# Tuning a minibinder against a Corynebacterium transposase

The target is a transposase from Corynebacterium, possibly just one domain of it.

Target sequence: MPRYSEQFKRDAVALYENNEDLSLHAASAELGVNRSSLYSWIKQYGTGKRARTKTLRDKAQATTDSERIRQLEKEVSKLREERDILRKAAKYFAEETRW

Starting binder: SVLEEAEEILESLKQFKILLKRKKASGKPENSDPFQMLRLRLVIVWRRTEKEKRELKKIKKKKKKKKKKKKKH

All structures and outcomes here are computer predictions of how well the two chains fit together, not measurements.

## The binder's second helix and its neighbours

The first mutant combines Q36T and R54Y, and it scores far below the starting design. Binder Gln36 hydrogen-bonds to the backbone of target Arg3 and lies against target Tyr4 and Phe8, whereas binder Arg54 has no steady partner. The model cannot dock the mutant reliably. Threonine may be too short to stand in for glutamine, though the tyrosine could also contribute.

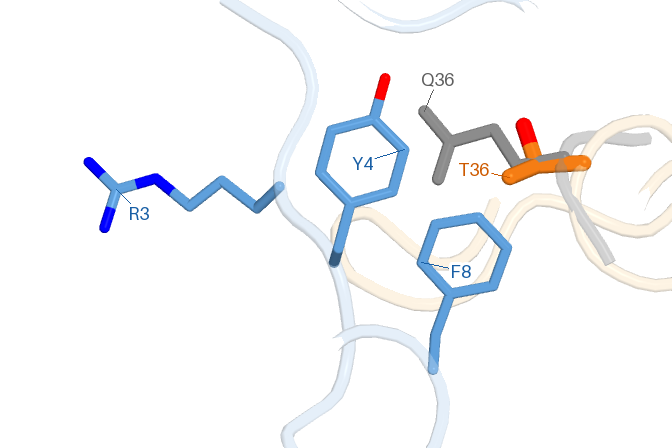
Q36T beside target Arg3, Tyr4 and Phe8, with the old side chain in gray, the new one in orange and target residues in blue. Throughout, dashed lines are the polar contacts of just the one model drawn; the discussion ignores those that don't recur across predictions.

With S12R, P34S and E55D, predicted affinity is much lower. Binder Ser12 hydrogen-bonds to target Arg83, while arginine there brings positive charge close to both Arg83 and Arg87, a plausible source of repulsion. The new Ser34 rests on target Phe93, and Asp55 keeps the salt bridge to target Arg68. Elsewhere, binder Arg48 and Lys62 lose their bridges to target Glu82 and Asp65.

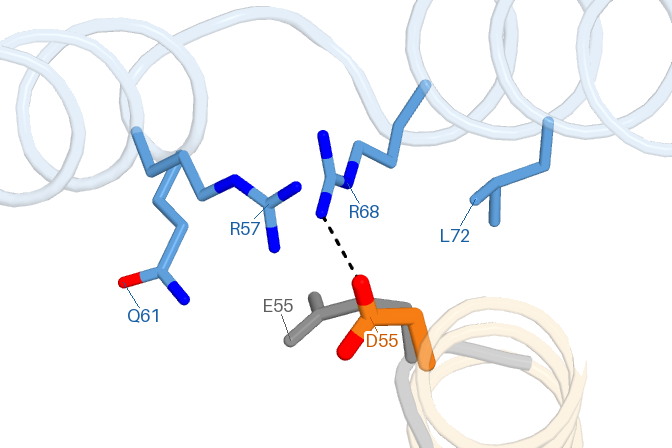
E55D with target Arg57, Gln61, Arg68 and Leu72.

L13F plus R41L is expected to hurt badly. Binder Leu13 only grazes target Arg83 and Leu86, so there may be little room for a ring. Binder Arg41 pairs with target Glu82, which leucine cannot do. With no convincing complex to inspect, either explanation remains open.

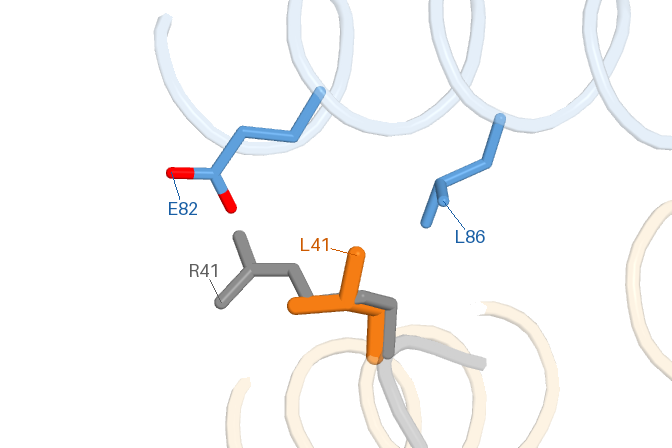
R41L with target Glu82 and Leu86.

The mutant carrying N31E and T49N scores far below the running best, still the starting design. Binder Asn31, in the loop, brushes target Pro2 and Arg3, and binder Thr49 brushes target Leu79. Such light contacts do not explain why the mutant's placement becomes uncertain.

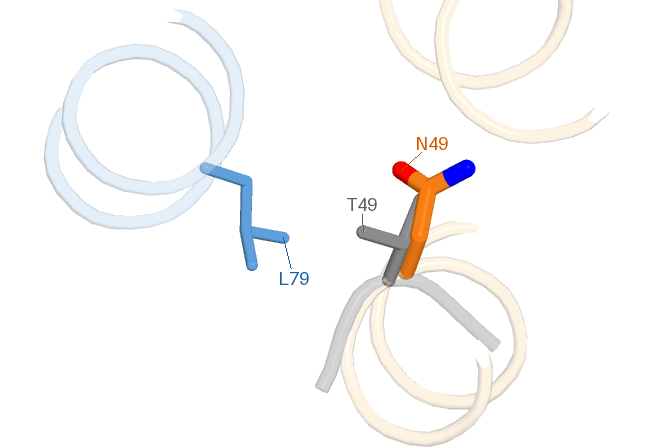
T49N with target Leu79.

Pairing V2T with L38R gives a much lower predicted affinity. Binder Val2 sits against target Glu73 and Val76, and binder Leu38 against target Ala89 and Phe93. No trustworthy pose emerges. Both replacements make a hydrophobic contact more polar, and a charge on the alanine and phenylalanine patch would likely be costly.

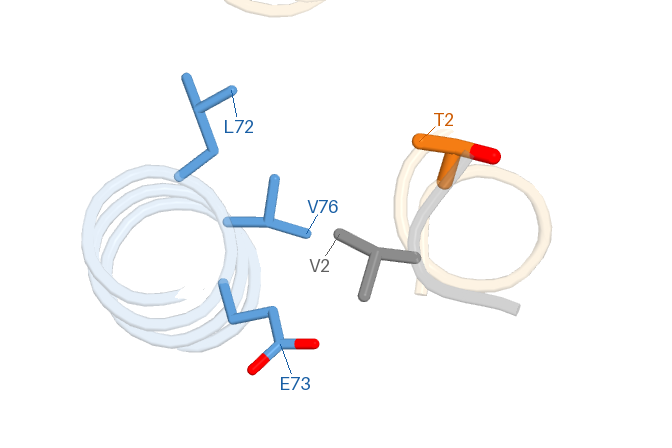
V2T, laid onto the earlier design's pose, with target Leu72, Glu73 and Val76.

L40D together with L56Q is expected to hurt a great deal. Binder Leu40 nestles among target Phe8, Asp11, Leu15 and Leu31, while binder Leu56 covers target Leu72. The mutant has no dependable docking, but aspartate would presumably put negative charge in a greasy pocket, right next to the target's own aspartate.

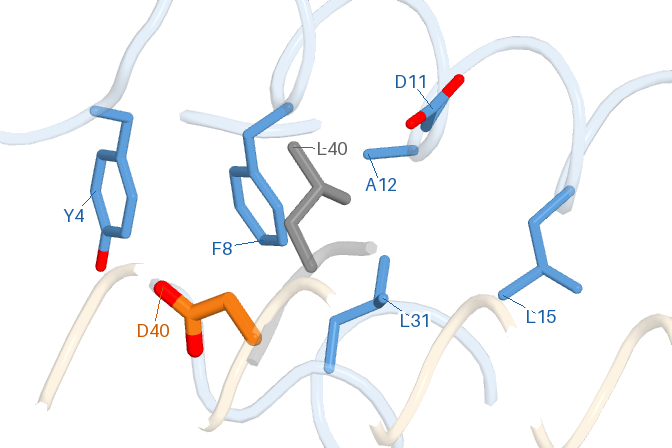
L40D with target Tyr4, Phe8, Asp11, Ala12, Leu15 and Leu31.

## Along the target's long helix

A6L with E55D leaves predicted affinity about unchanged. The new Leu6 leans on target Val76, which alanine hardly reaches, while binder Val2 loses that contact. Asp55 now only skims target Arg68 and Leu72, so the glutamate's salt bridge seems dispensable here. This also suggests that S12R or P34S has more to do with the earlier drop than E55D. Neither replacement is kept.

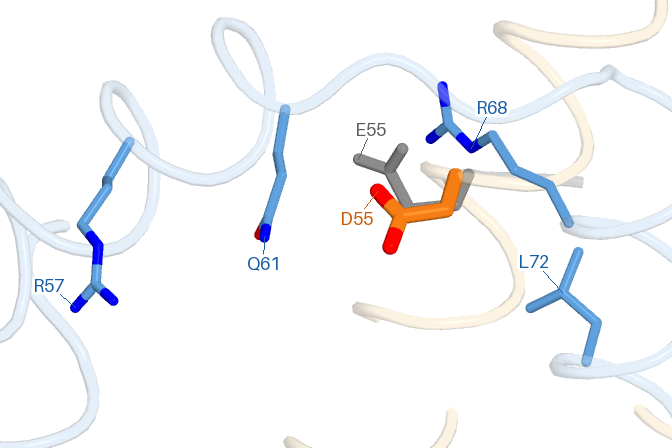
E55D with target Arg57, Gln61, Arg68 and Leu72.

Next come L20A, T49V and I59M, which together score far below the running best. Binder Leu20 and Thr49 lie at the margins, near target Phe93 and Leu79 respectively, and binder Ile59 rests on target Arg68 and Ile69. The mutant is not placed with any certainty, and the old contacts offer no clear reason.

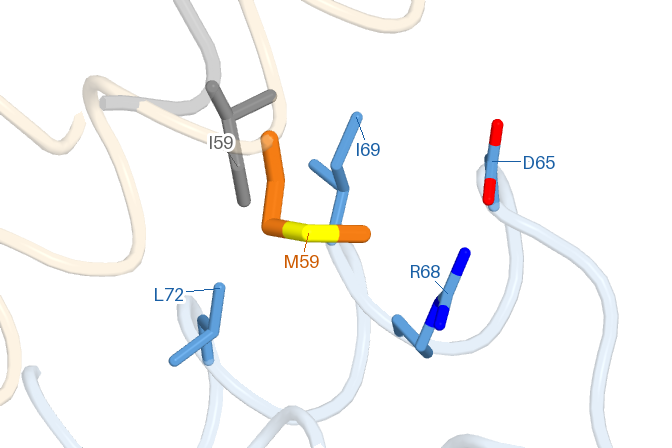
I59M with target Asp65, Arg68, Ile69 and Leu72.

Predicted affinity is far lower with E5D, L42I and E55R. Binder Glu5 and Glu55 form salt bridges with target Arg80 and Arg68, and binder Leu42 just reaches target Leu86. No reliable complex results. Shortening one acid may weaken its bridge, and reversing the other's charge could set arginine against arginine.

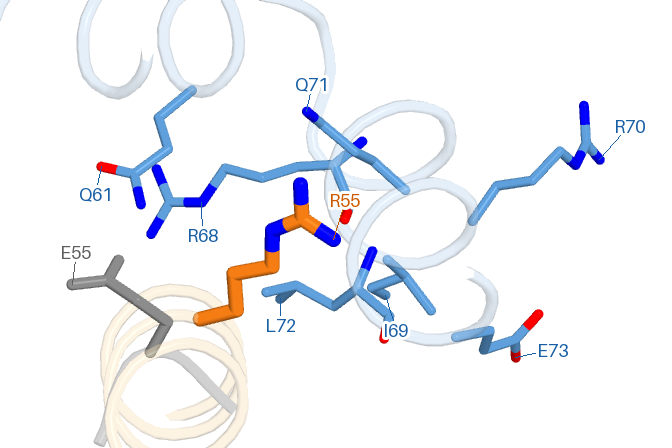
E55R, laid onto the earlier design's pose, with target Gln61, Arg68, Ile69, Arg70, Gln71, Leu72 and Glu73.

The V43L and L56R mutant is expected to hurt severely. Binder Val43 fits against target Leu15 and Glu30, where leucine may be too large. Arginine at binder position 56 would put a charge over target Leu72. As with L56Q, a more polar residue here accompanies an uncertain pose, but neither is tested alone.

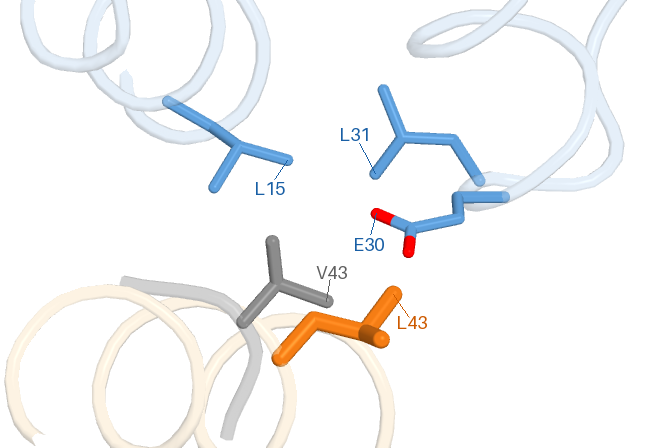
V43L with target Leu15, Glu30 and Leu31.

F16G, K21F and V45L score far below the running best. Binder Phe16 spreads across target Arg83, Leu86, Arg87 and Ala90, binder Val45 meets target Glu82 and Leu86, and binder Lys21 has no regular contact. The model settles on no clear arrangement. Glycine is a reasonable suspect, since it removes the whole ring and tends to destabilize helices.

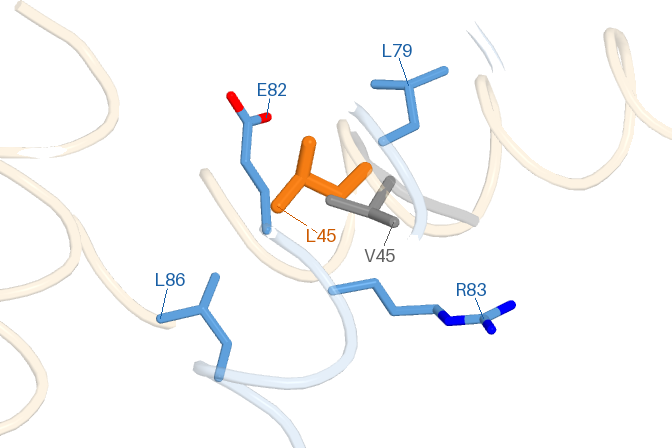
V45L with target Leu79, Glu82, Arg83 and Leu86.

## The Leu15 patch and the arginines of the target

Combining I44F and E55G makes predicted affinity much lower. Binder Ile44 packs against target Leu15, and binder Glu55 against target Arg68 and Leu72. With the docking unresolved, crowding by the ring and loosening of the helix by glycine are both possible. The salt bridge alone is a weak explanation, given the neutral A6L and E55D mutant.

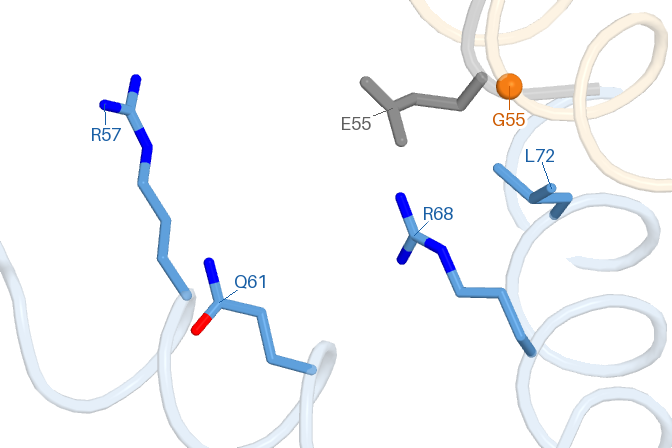
E55G with target Arg57, Gln61, Arg68 and Leu72.

V2L with R47H scores above the running best. Leu2 keeps valine's contacts with target Glu73 and Val76 and extends to Leu72. His47 gives up arginine's salt bridge to target Asp21, stays against Asn19 and Leu22, and gains packing on Leu15 and a hydrogen bond to Glu30. Binder Arg39 also shifts its hydrogen bond from the backbone of target Glu30 to that of Leu31. Closer packing at either site could explain the gain, and both replacements are carried forward.

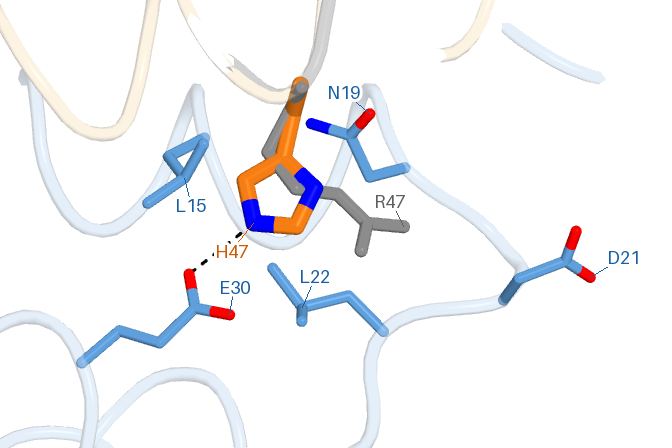
R47H with target Leu15, Asn19, Asp21, Leu22 and Glu30.

On this new background, I9T plus R22Q is expected to hurt considerably. Binder Ile9 contacts target Leu79, Arg80 and Arg83, but threonine retains only Arg83, and binder Ser12 loses its hydrogen bond to that arginine. Binder position 22 has no steady target contact before or after. The first helix looks less well seated, though the contacts cannot say which replacement is responsible.

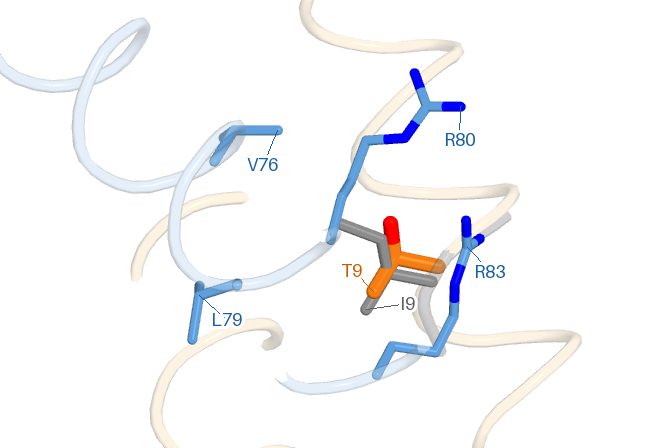
I9T with target Val76, Leu79, Arg80 and Arg83.

For I9W, F16Y and K51Q, predicted affinity is far lower. Binder Ile9 and Phe16 both lie on the stretch around target Arg83, and binder Lys51 hydrogen-bonds to target Asn19 and the backbone of Asn18. No credible pose is found. Enlarging neighbouring side chains may crowd the helix pairing, and glutamine may not reproduce lysine's bonds.

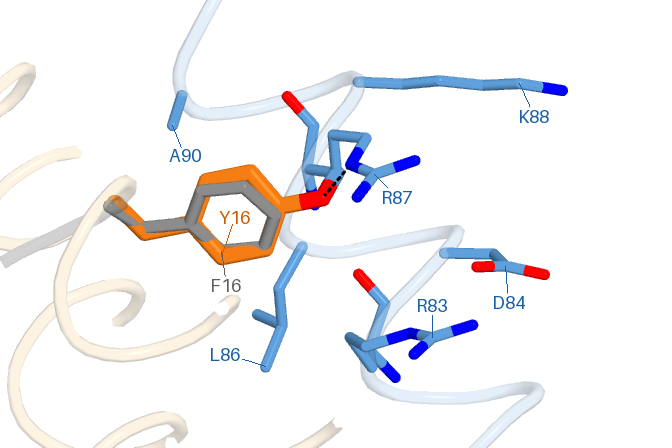
F16Y with target Arg83, Asp84, Leu86, Arg87, Lys88 and Ala90.

## Around target Phe93 and the contacts further along the helices

E8A, F35M and K61A score about level with the running best. Alanine at binder position 8 forfeits a salt bridge to target Arg80, Met35 takes over phenylalanine's contact with target Phe93, and binder position 61 remains without a steady partner. Neither that bridge nor the binder's ring appears essential. The running best stays as it is.

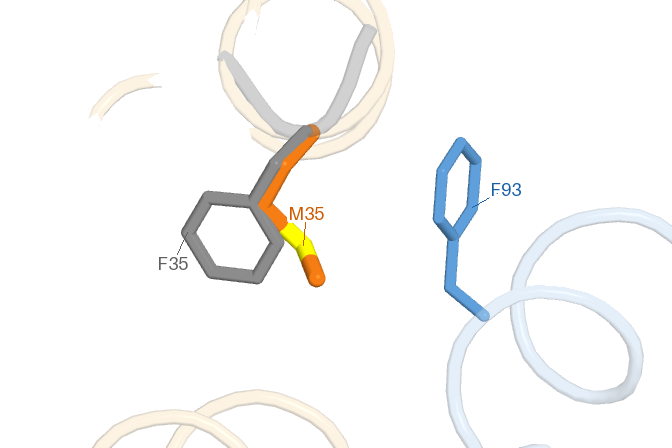
F35M with target Phe93.

S12Q, H47R and T49L are expected to hurt greatly. Binder Ser12 hydrogen-bonds to target Arg83, His47 to target Glu30, and Thr49 now rests on target Leu79. The mutant cannot be positioned reliably. Because the starting design docks with Arg47, the reversion seems an incomplete explanation, and the larger side chains at 12 or 49 may not fit.

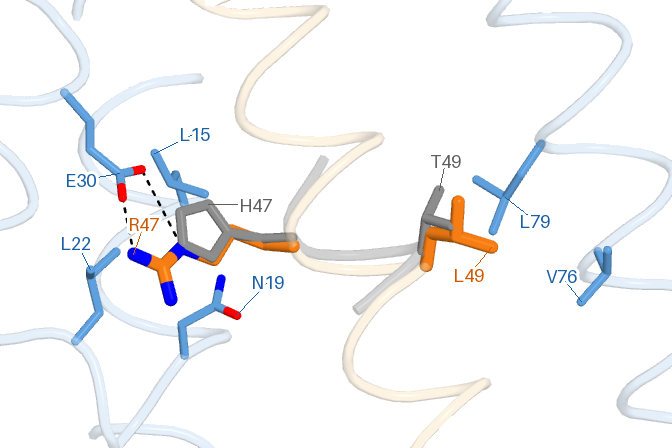
H47R and T49L with target Leu15, Asn19, Leu22, Glu30, Val76 and Leu79.

With I9T, K23M and P29V, predicted affinity is higher. Met23 keeps lysine's contacts with target Phe93 and Ala94 and adds Trp99, while Val29 reaches target Thr97 from a loop position that had no steady partner. Thr9 leaves target Leu79 but this time hydrogen-bonds to Arg80, and binder Glu8 gains a salt bridge to target Arg83. Binder Phe16 loses target Arg83 and Leu86.

Since I9T also appears in a much poorer mutant, its effect may depend on context, and the new hydrophobic contacts are a plausible source of the gain. All three replacements join the running best.

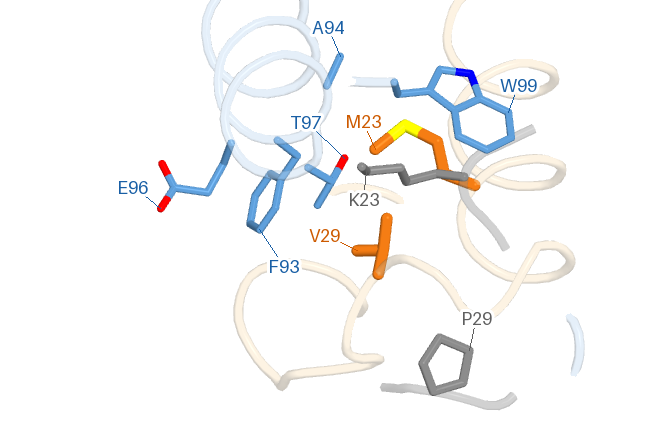
K23M and P29V with target Phe93, Ala94, Glu96, Thr97 and Trp99.

T9V with L38H scores below the running best. Val9 still lies against target Arg80 and Arg83 but lacks threonine's hydrogen bond. His38 keeps leucine's contacts with target Leu86, Ala89, Ala90 and Phe93, and even hydrogen-bonds to the Ala90 backbone. The cost may come from the missing hydroxyl or from burying a polar ring in a hydrophobic patch. Neither replacement is retained.

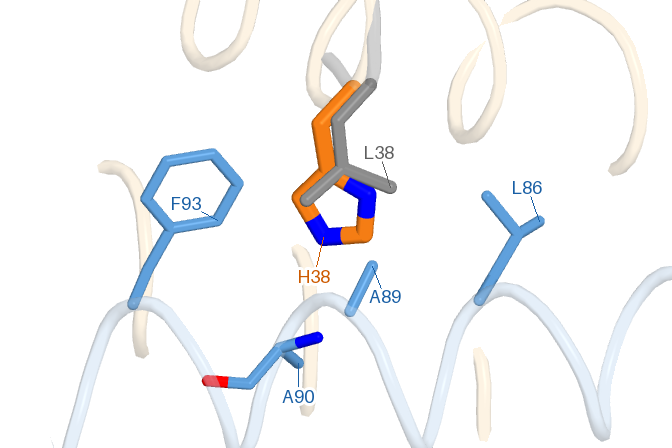
L38H with target Leu86, Ala89, Ala90 and Phe93.

## The whole interface

The best design carries V2L, I9T, K23M, P29V and R47H. It scores far above the start and has a confidently modelled interface.

Final binder: SLLEEAEETLESLKQFKILLKRMKASGKVENSDPFQMLRLRLVIVWHRTEKEKRELKKIKKKKKKKKKKKKKH

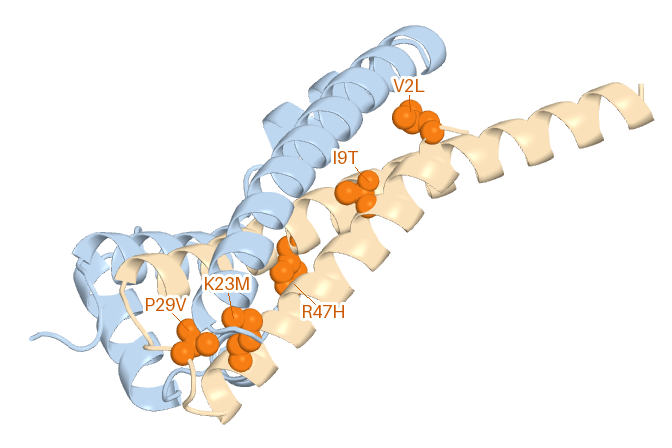
The final complex, with the target in pale blue, the binder in pale orange and side chains that differ from the start as orange spheres.

Every mutant changes several residues, so preferences at single positions are inferences. The predictions favor a hydrophobic face on the binder's second helix. Binder Leu40, Val43 and Ile44 cover the patch formed by target Phe8, Leu15 and Leu31, with Gln36 against target Tyr4 and His47 bonding to target Glu30. Binder Leu38 and Val45 pack around target Leu86, and Leu2, Leu56 and Ile59 cover the target from Ile69 to Val76. Near target Phe93, Thr97 and Trp99, the favored design offers nonpolar Met23 and Val29, and either phenylalanine or methionine seems to serve at binder position 35.

Facing target Arg80 and Arg83, the predictions favor small hydrogen-bonding side chains, as in binder Thr9 and Ser12, with Phe16 alongside on target Arg87. Binder Arg48 and Lys51 supply polar links to target Glu82 and Asn19. The salt bridges from binder Glu8 and Glu55 look more negotiable.

The predictions argue against charged or polar residues at binder positions 38, 40 and 56, positive charge opposite the target's arginines, glycine within the helices, and extra bulk at the snug positions 9, 12 and 43 to 45.